# Fitting a nanobody to the helical face of YhbY

How does a binder grip a surface where nonpolar side chains lie among acidic ones? Covering the first is favorable, but stripping water from the second is costly unless they find polar partners. This problem arises on the ribosome assembly RNA-binding protein YhbY from a Bacillota bacterium.

Target sequence: MLSSKARSYLRMMGNELEPVVYIGREGVSEAIISQADGVLETRELVKVRLLPDKGLTARAIAEILAGATGADIVQVVGNNFLLFRASVKKPRIELPAD

Starting nanobody: DVQLVESGGGLVQAGGSLGLSCAASGTISNTDFLGWYRQAPGKQREMVATSLSTDRMIYADSAKGRFTISRDNAKNTVYLQMNSLKPEDTAVYYCNYIRPRSRPKKRFYWGQGTQVTVSS

This is the structural model for those sequences.
């Protein structure tokens, strides 16, 4: 699990990111999990946007997608959430020590 | 591989209730995700409810207050109790299983589906 310090560091990095995964009313599908998994491996810190839909909350979707991909939820703000998962092949984001 | 078998579907009058069950072929961890999706003719499959653990559940707005997801890990079974059914709940209901924290492996499994028809 991310420490408070690591989470804060990642939030700061994520402020300038654009969403690269979009989730519609279907919610978390196999295709979305595969897309997120690939992007998390290449980028480690990924912003996801939940398209406006009355049936789903960003927190709910973030919990499912993070669990399915083995990522940590860094932040949930409005319809966006930020996921972090260290790359297996090429780690590049160095988290601050506790 | 995990196999999922849904049961309990059928025809019910509007306002009625129906309970669905889904048996999984393998052992279910307390932290595995078990859920229900549905697909009406001509529409995309949509989430109805997902159990993240034995005591943490997420519901779509269309299901809140009417549907209850539950699980019995000893029986490798997830349930969906549907109350106050409406014609728009008519769909094939699919059980799904998500193995969290699995890396580059199949993590998302579907059952075959069970038809729920709500007559007016």
């Amino acid at each position: 699990m991310l420490s408070s310090k690591a989470r804060s560091y990642l939030r700061m990095m994520g402020n300038e990111l654009e969403p690269v995964v979009y989730i519609g009313r279907e919610g978390v599908s196999e295709a979305i999990i595969s897309q997120a998994d690939g992007v998390l491996e290449t980028r480690e810190l990924v912003k996801v946007r939940l398209l406006p839909d009355k049936g789903l909350t960003a927190r709910a979707i973030a919990e499912i997608l993070a669990g399915a991909t083995g990522a940590d939820i860094v932040q949930v703000v409005g319809n966006n959430f930020l996921l972090f998962r260290a790359s297996v092949k090429k780690p590049r984001i160095e988290l601050p020590a506790d | 591989d995990v196999q999922l078998v849904e049961s309990g579907g059928g025809l019910v009058q509007a306002g009625g209730s129906l309970g669905l069950s889904c048996a999984a072929s393998g052992t279910i961890s307390n932290t595995d995700f078990l859920g229900w999706y549905r697909q009406a003719p001509g529409k995309q499959r949509e989430m109805v409810a997902t159990s993240l653990s034995t005591d943490r559940m997420i519901y779509a707005d269309s299901a809140k207050g009417r549907f209850t997801i539950s699980r019995d890990n000893a029986k490798n079974t997830v349930y969906l109790q549907m109350n106050s059914l409406k014609p728009e709940d008519t769909a094939v209901y699919y059980c799904n299983y998500i193995r969290p924290r699995s890396r580059p492996k199949k993590r998302f499994y579907w059952g075959q589906g069970t038809q729920v028809t709500v007559s007016s």

However plausible, the structures and binding effects here are computed, not measured. Numbering is sequential along each chain, not an antibody scheme, and residues belong to the nanobody unless assigned to the target. Each variant derives from the best design so far, called the template.

## 1. F33L+P100M+R107V+F108E

F33 in CDR1 rests on target I64 and G67. In CDR3, P100 grazes target G67 and A68, R107 forms a salt bridge with target D37, and F108 covers target S29, E30 and I33. Which is predicted to bind more tightly, variant or template?

Result: The template, by far. The variant cannot be placed reliably. Losing the salt bridge or putting glutamate near target E30 may hurt, but neither change is isolated.

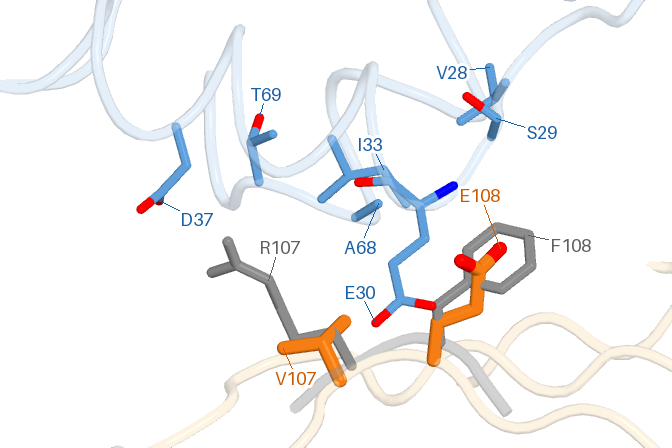
F108E+R107V on the earlier pose near target E30, I33 and D37, with old side chains gray, new ones orange and target residues blue. In every panel, a dashed line is a polar contact in that particular model; only those that persist from model to model count as bonds in the text.

## 2. F108Y

F108 lies against target S29, E30 and I33. Does predicted binding rise when its ring gains a hydroxyl?

Result: Yes, and F108Y enters the template. The pose shifts, with Y108 on target I33 and R107 now resting on target A68. The gain may reflect this reseating.

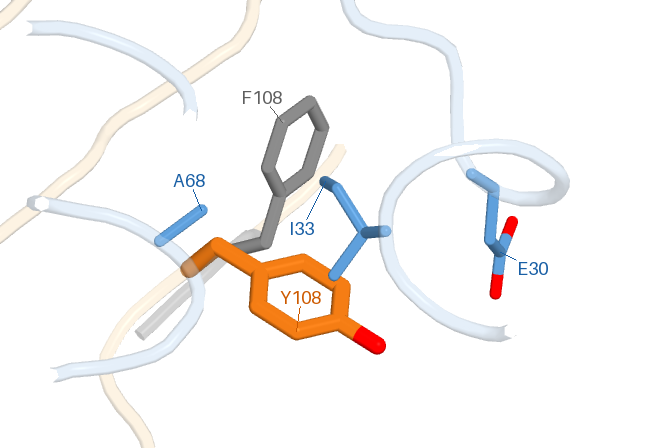
F108Y near target E30, I33 and A68, with the old binder laid onto the new pose.

## 3. F33H+I58A+Y59W+P100N

F33 contacts target E63 and I64, and P100 meets target G67. In CDR2, I58 touches target A60 while Y59 skims target G55 and L56. How would these mutations change engagement?

Result: Predicted engagement weakens greatly, and no dependable pose emerges. Reduced nonpolar contact along the helix is a likely cause.

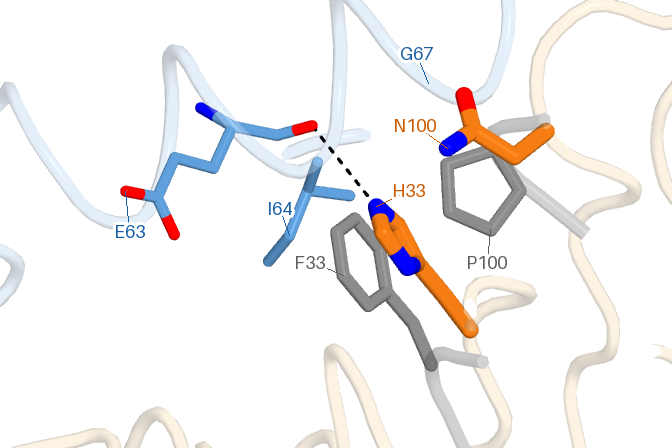
F33H+P100N with target E63, I64 and G67.

## 4. F33N+I98F

F33 sits on target E63 and I64, and I98 in CDR3 on target A68. Is the variant or the template expected to hold more tightly?

Result: The template, by a wide margin. The variant's placement is uncertain. Polarity at 33, crowding at 98 or both could be responsible.

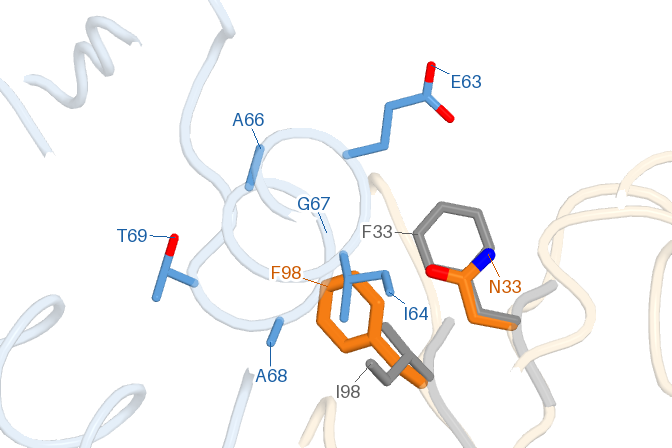
F33N+I98F on the earlier pose, near target I64, G67 and A68.

## 5. K106F

K106 in CDR3 has no lasting target contact. Does modelled binding rise with phenylalanine here?

Result: No, it falls. F106 reaches target E30 and I33, but the pose shifts. Despite some new contacts elsewhere, Y37 loses its hydrogen bond to the target V28 backbone, and I98 and P100 loosen from target A68 and G67. The losses apparently outweigh the gains.

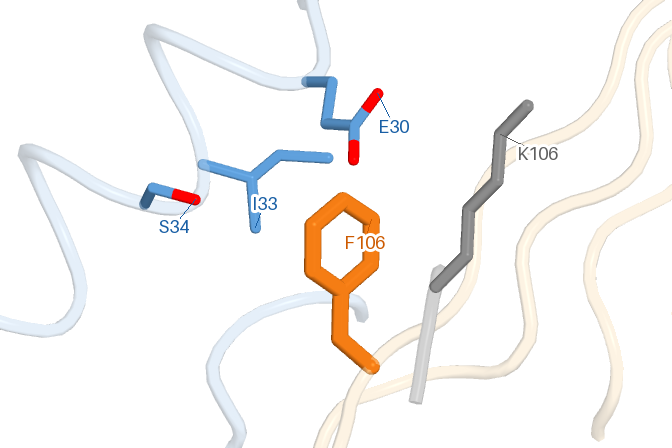
K106F near target E30, I33 and S34, with the old binder laid onto the new pose.

## 6. F33N

F33 leans on target E63 and I64. How would asparagine alone alter engagement?

Result: Computed engagement weakens sharply, with no trustworthy pose. This mutation is damaging even without I98F, probably because a small amide is a poor partner for target I64.

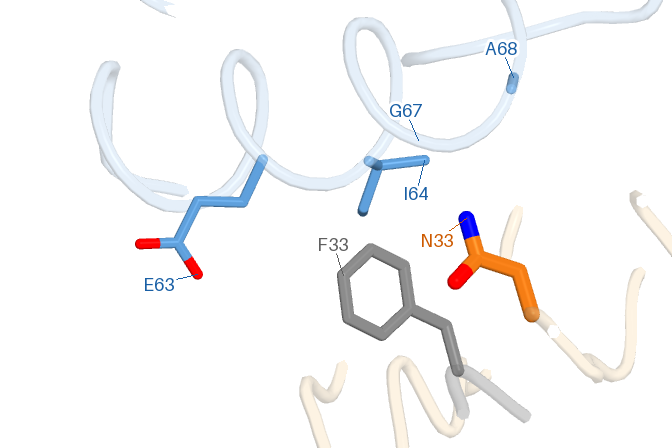
F33N with target E63, I64, G67 and A68.

## 7. R99K+P104S

In CDR3, R99 only brushes target G67, and P104 has no persistent partner. Which should bind more tightly, variant or template?

Result: The variant is predicted to, and both mutations carry forward. Neither position gains contacts, although framework D61 adds a backbone hydrogen bond to target D53. The effect may be indirect and cannot be assigned to either mutation.

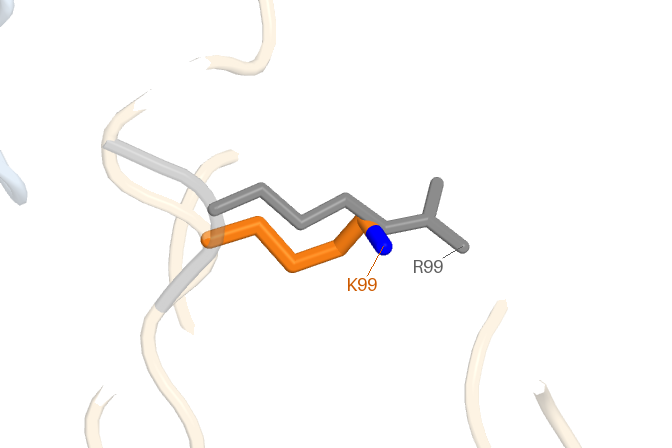
R99K, with no target residue near enough to draw.

## 8. R107S+Y108R

R107 contacts target A68 and G70. Y108 now covers target E30 and I33, hydrogen bonding to the former. Does predicted binding rise after these mutations?

Result: No, it falls steeply. In a different pose, S107 has no stable contact and R108 forms a salt bridge with target E63. The new charge pair seemingly cannot repay the lost packing.

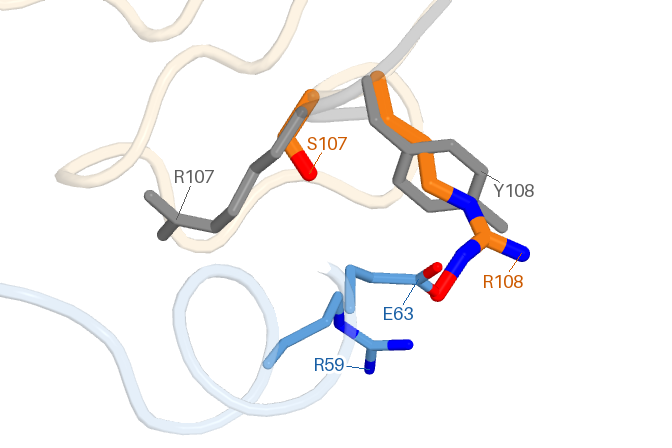
R107S+Y108R with target R59 and E63, the old binder laid onto the new pose.

## 9. N30D+S102T+K105P+K106F

Neither N30 in CDR1 nor these CDR3 residues consistently touch the target. How would the mutations change engagement?

Result: Predicted engagement strengthens, and all four join the template. Of these, only F106 makes steady contact, on target E30, I33 and S34. The pose shifts: F33 trades target E63 for G67 and A68, I58 gains target I64, and Y37 leaves target V28. Since K106F alone hurt an earlier template, the ring's value probably depends on the surrounding loop.

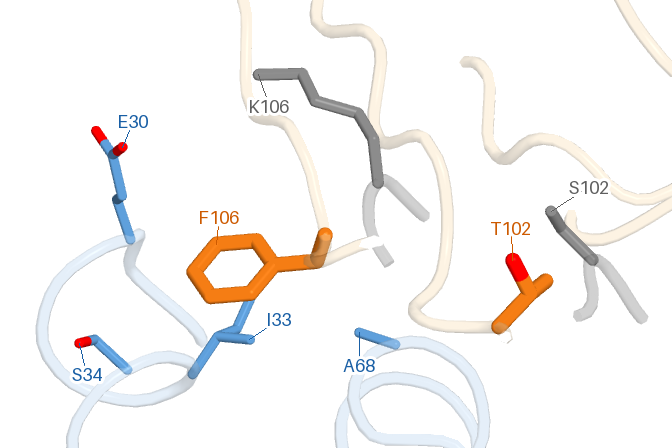
S102T+K106F with target E30, I33, S34 and A68.

## 10. Y108L

Y108 spans target S29, E30 and I33. Does the leucine variant or the template bind more tightly in the model?

Result: The template, by a long way. L108 keeps only target E30, suggesting that a broad ring is needed to cover target I33 too.

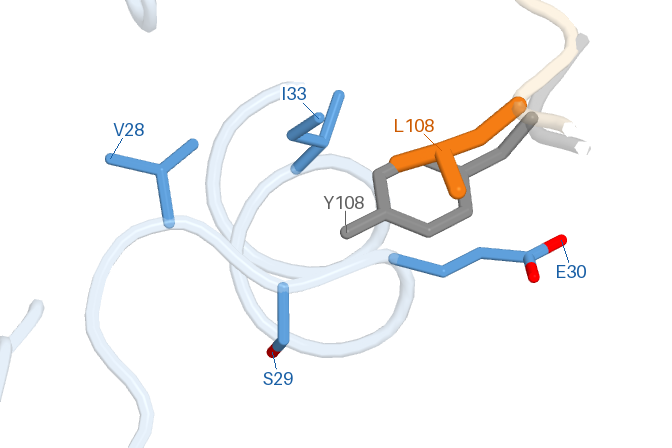
Y108L with target V28, S29, E30 and I33.

## 11. I98L

I98 lightly touches target I33 and A68. Does expected binding rise when its branch point moves?

Result: No, it falls. L98 settles on target A68, but Y108 loses target S29. The altered shape may disturb the tyrosine's seating.

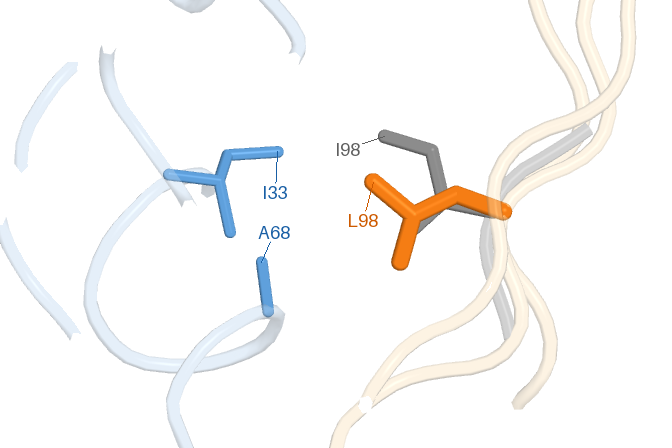
I98L with target I33 and A68.

## 12. F33G

F33 covers target I64, G67 and A68. How would removing its side chain affect engagement?

Result: Modelled engagement weakens greatly. G33 holds no contact, although I98 gains target A68. The target's small glycine and alanine likely leave a hollow that needs nonpolar bulk.

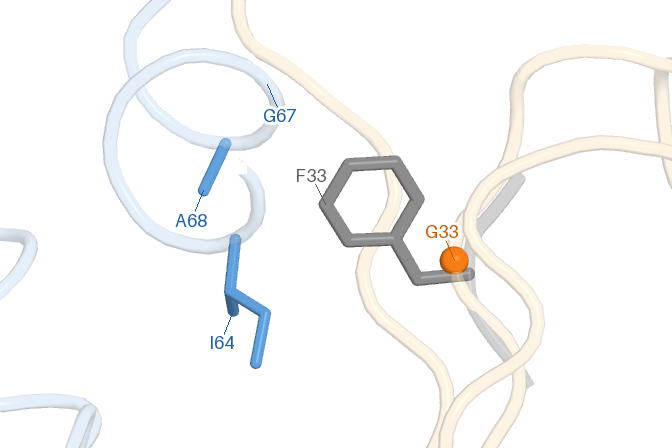
F33G with target I64, G67 and A68.

## 13. F33G+P100A+R101M+F106I

F33 covers target I64, G67 and A68, with P100 grazing the latter two. R101 in CDR3 pairs with target D37 and bonds backbone to backbone with target A68. F106 lies on target E30, I33 and S34. Which is the tighter predicted binder, variant or template?

Result: The template, by far. No reliable placement is found. F33G alone is very damaging, so the other mutations cannot be judged.

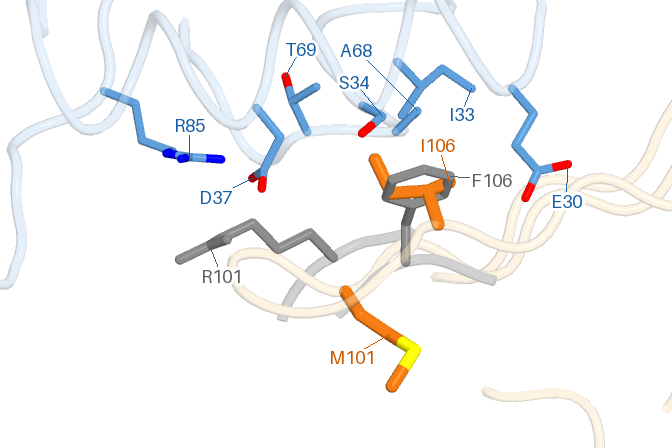
R101M+F106I with target E30, I33, D37 and R85.

## 14. F33I

F33 sits against target I64, G67 and A68. Does computed binding rise with isoleucine?

Result: No, it stays about flat, and the template stands. The isoleucine keeps target G67 and A68, while T50 picks up target I64 and I98 meets target A68. Hydrophobic bulk appears to matter more here than aromaticity.

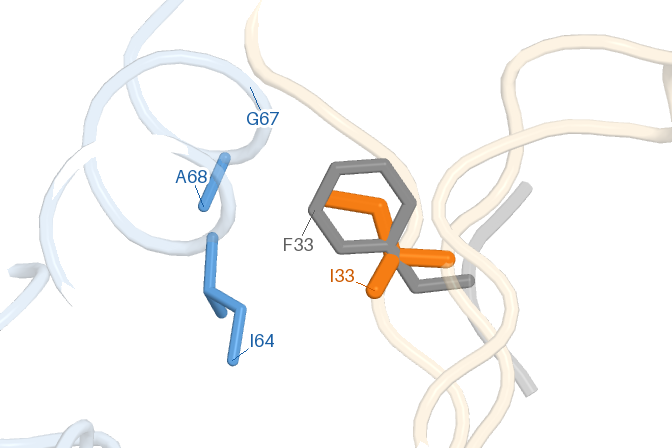
F33I with target I64, G67 and A68.

## 15. F33I+Y108F

F33 meets target I64, G67 and A68, and Y108 meets target S29, E30 and I33. How would changing both affect engagement?

Result: Predicted engagement is essentially unchanged, so the template stays. The isoleucine behaves as before, and F108 retains the tyrosine's partners. The hydroxyl, helpful earlier, seems dispensable in this setting.

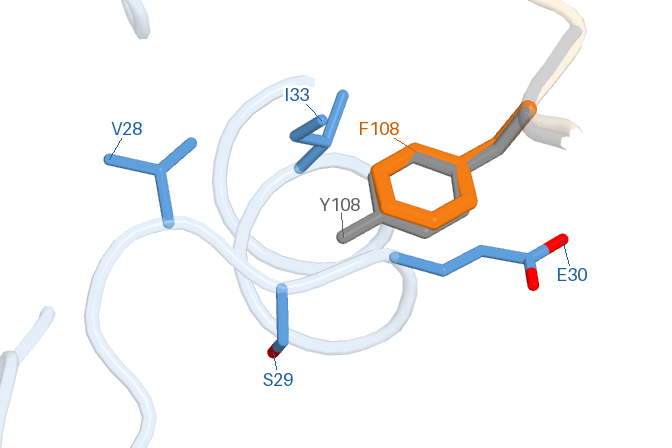
Y108F with target V28, S29, E30 and I33.

## 16. Y59V+F106Y

Y59 skims target G55 and L56, while F106 rests on target E30, I33 and S34. Is the variant or the template predicted to bind more tightly?

Result: The template, by a large margin. Neither new residue keeps steady contact, though Y108 gains a hydrogen bond to the target V28 backbone. A hydroxyl may fit poorly at 106, or Y59 may support CDR2; these possibilities are not separated.

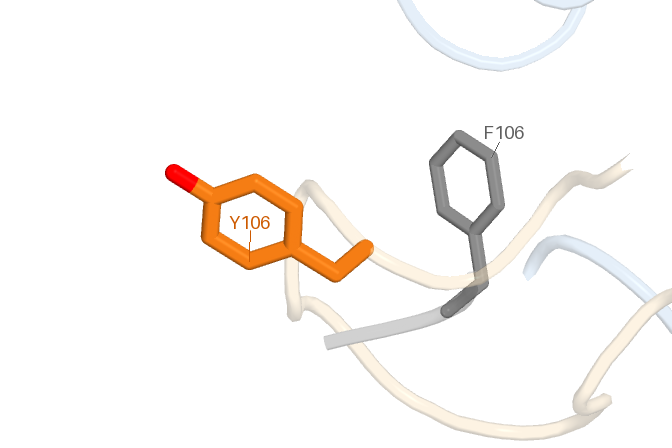
F106Y with the old binder laid onto the new pose and no target residue near enough to draw.

## What this target wants

The best design is variant 9, which carries N30D+R99K+S102T+P104S+K105P+K106F+F108Y. It is predicted to bind far better than the start, with a confidently modelled interface.

Final sequence: DVQLVESGGGLVQAGGSLGLSCAASGTISDTDFLGWYRQAPGKQREMVATSLSTDRMIYADSAKGRFTISRDNAKNTVYLQMNSLKPEDTAVYYCNYIKPRTRSPFRYYWGQGTQVTVSS

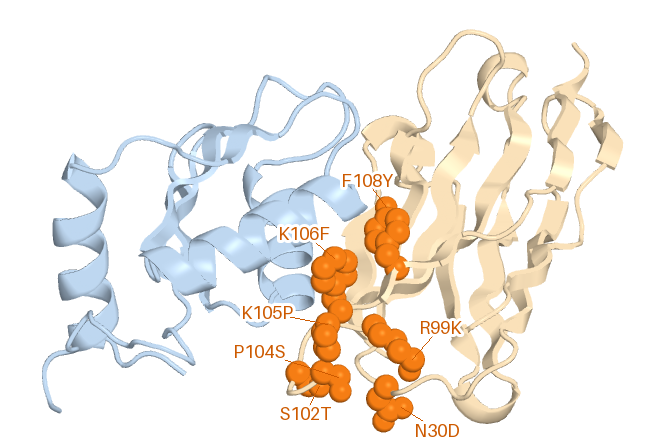
The final complex, with the target pale blue, the binder pale orange and side chains that differ from the start as orange spheres.

The predictions favor nonpolar cover on two helical patches. Around target I64, G67 and A68, position 33 needs a bulky hydrophobe, either phenylalanine or isoleucine, with I58 alongside. Around target E30 and I33, they favor tyrosine or phenylalanine at 108 and, given a suitable loop, phenylalanine at 106. R56 and R101 form salt bridges with target E63 and D37, though neither is tested alone, and framework Q44, M47 and D61 meet target loops.

The predictions argue against glycine or asparagine at 33, leucine at 98 or 108, and new contacts won at the expense of existing packing.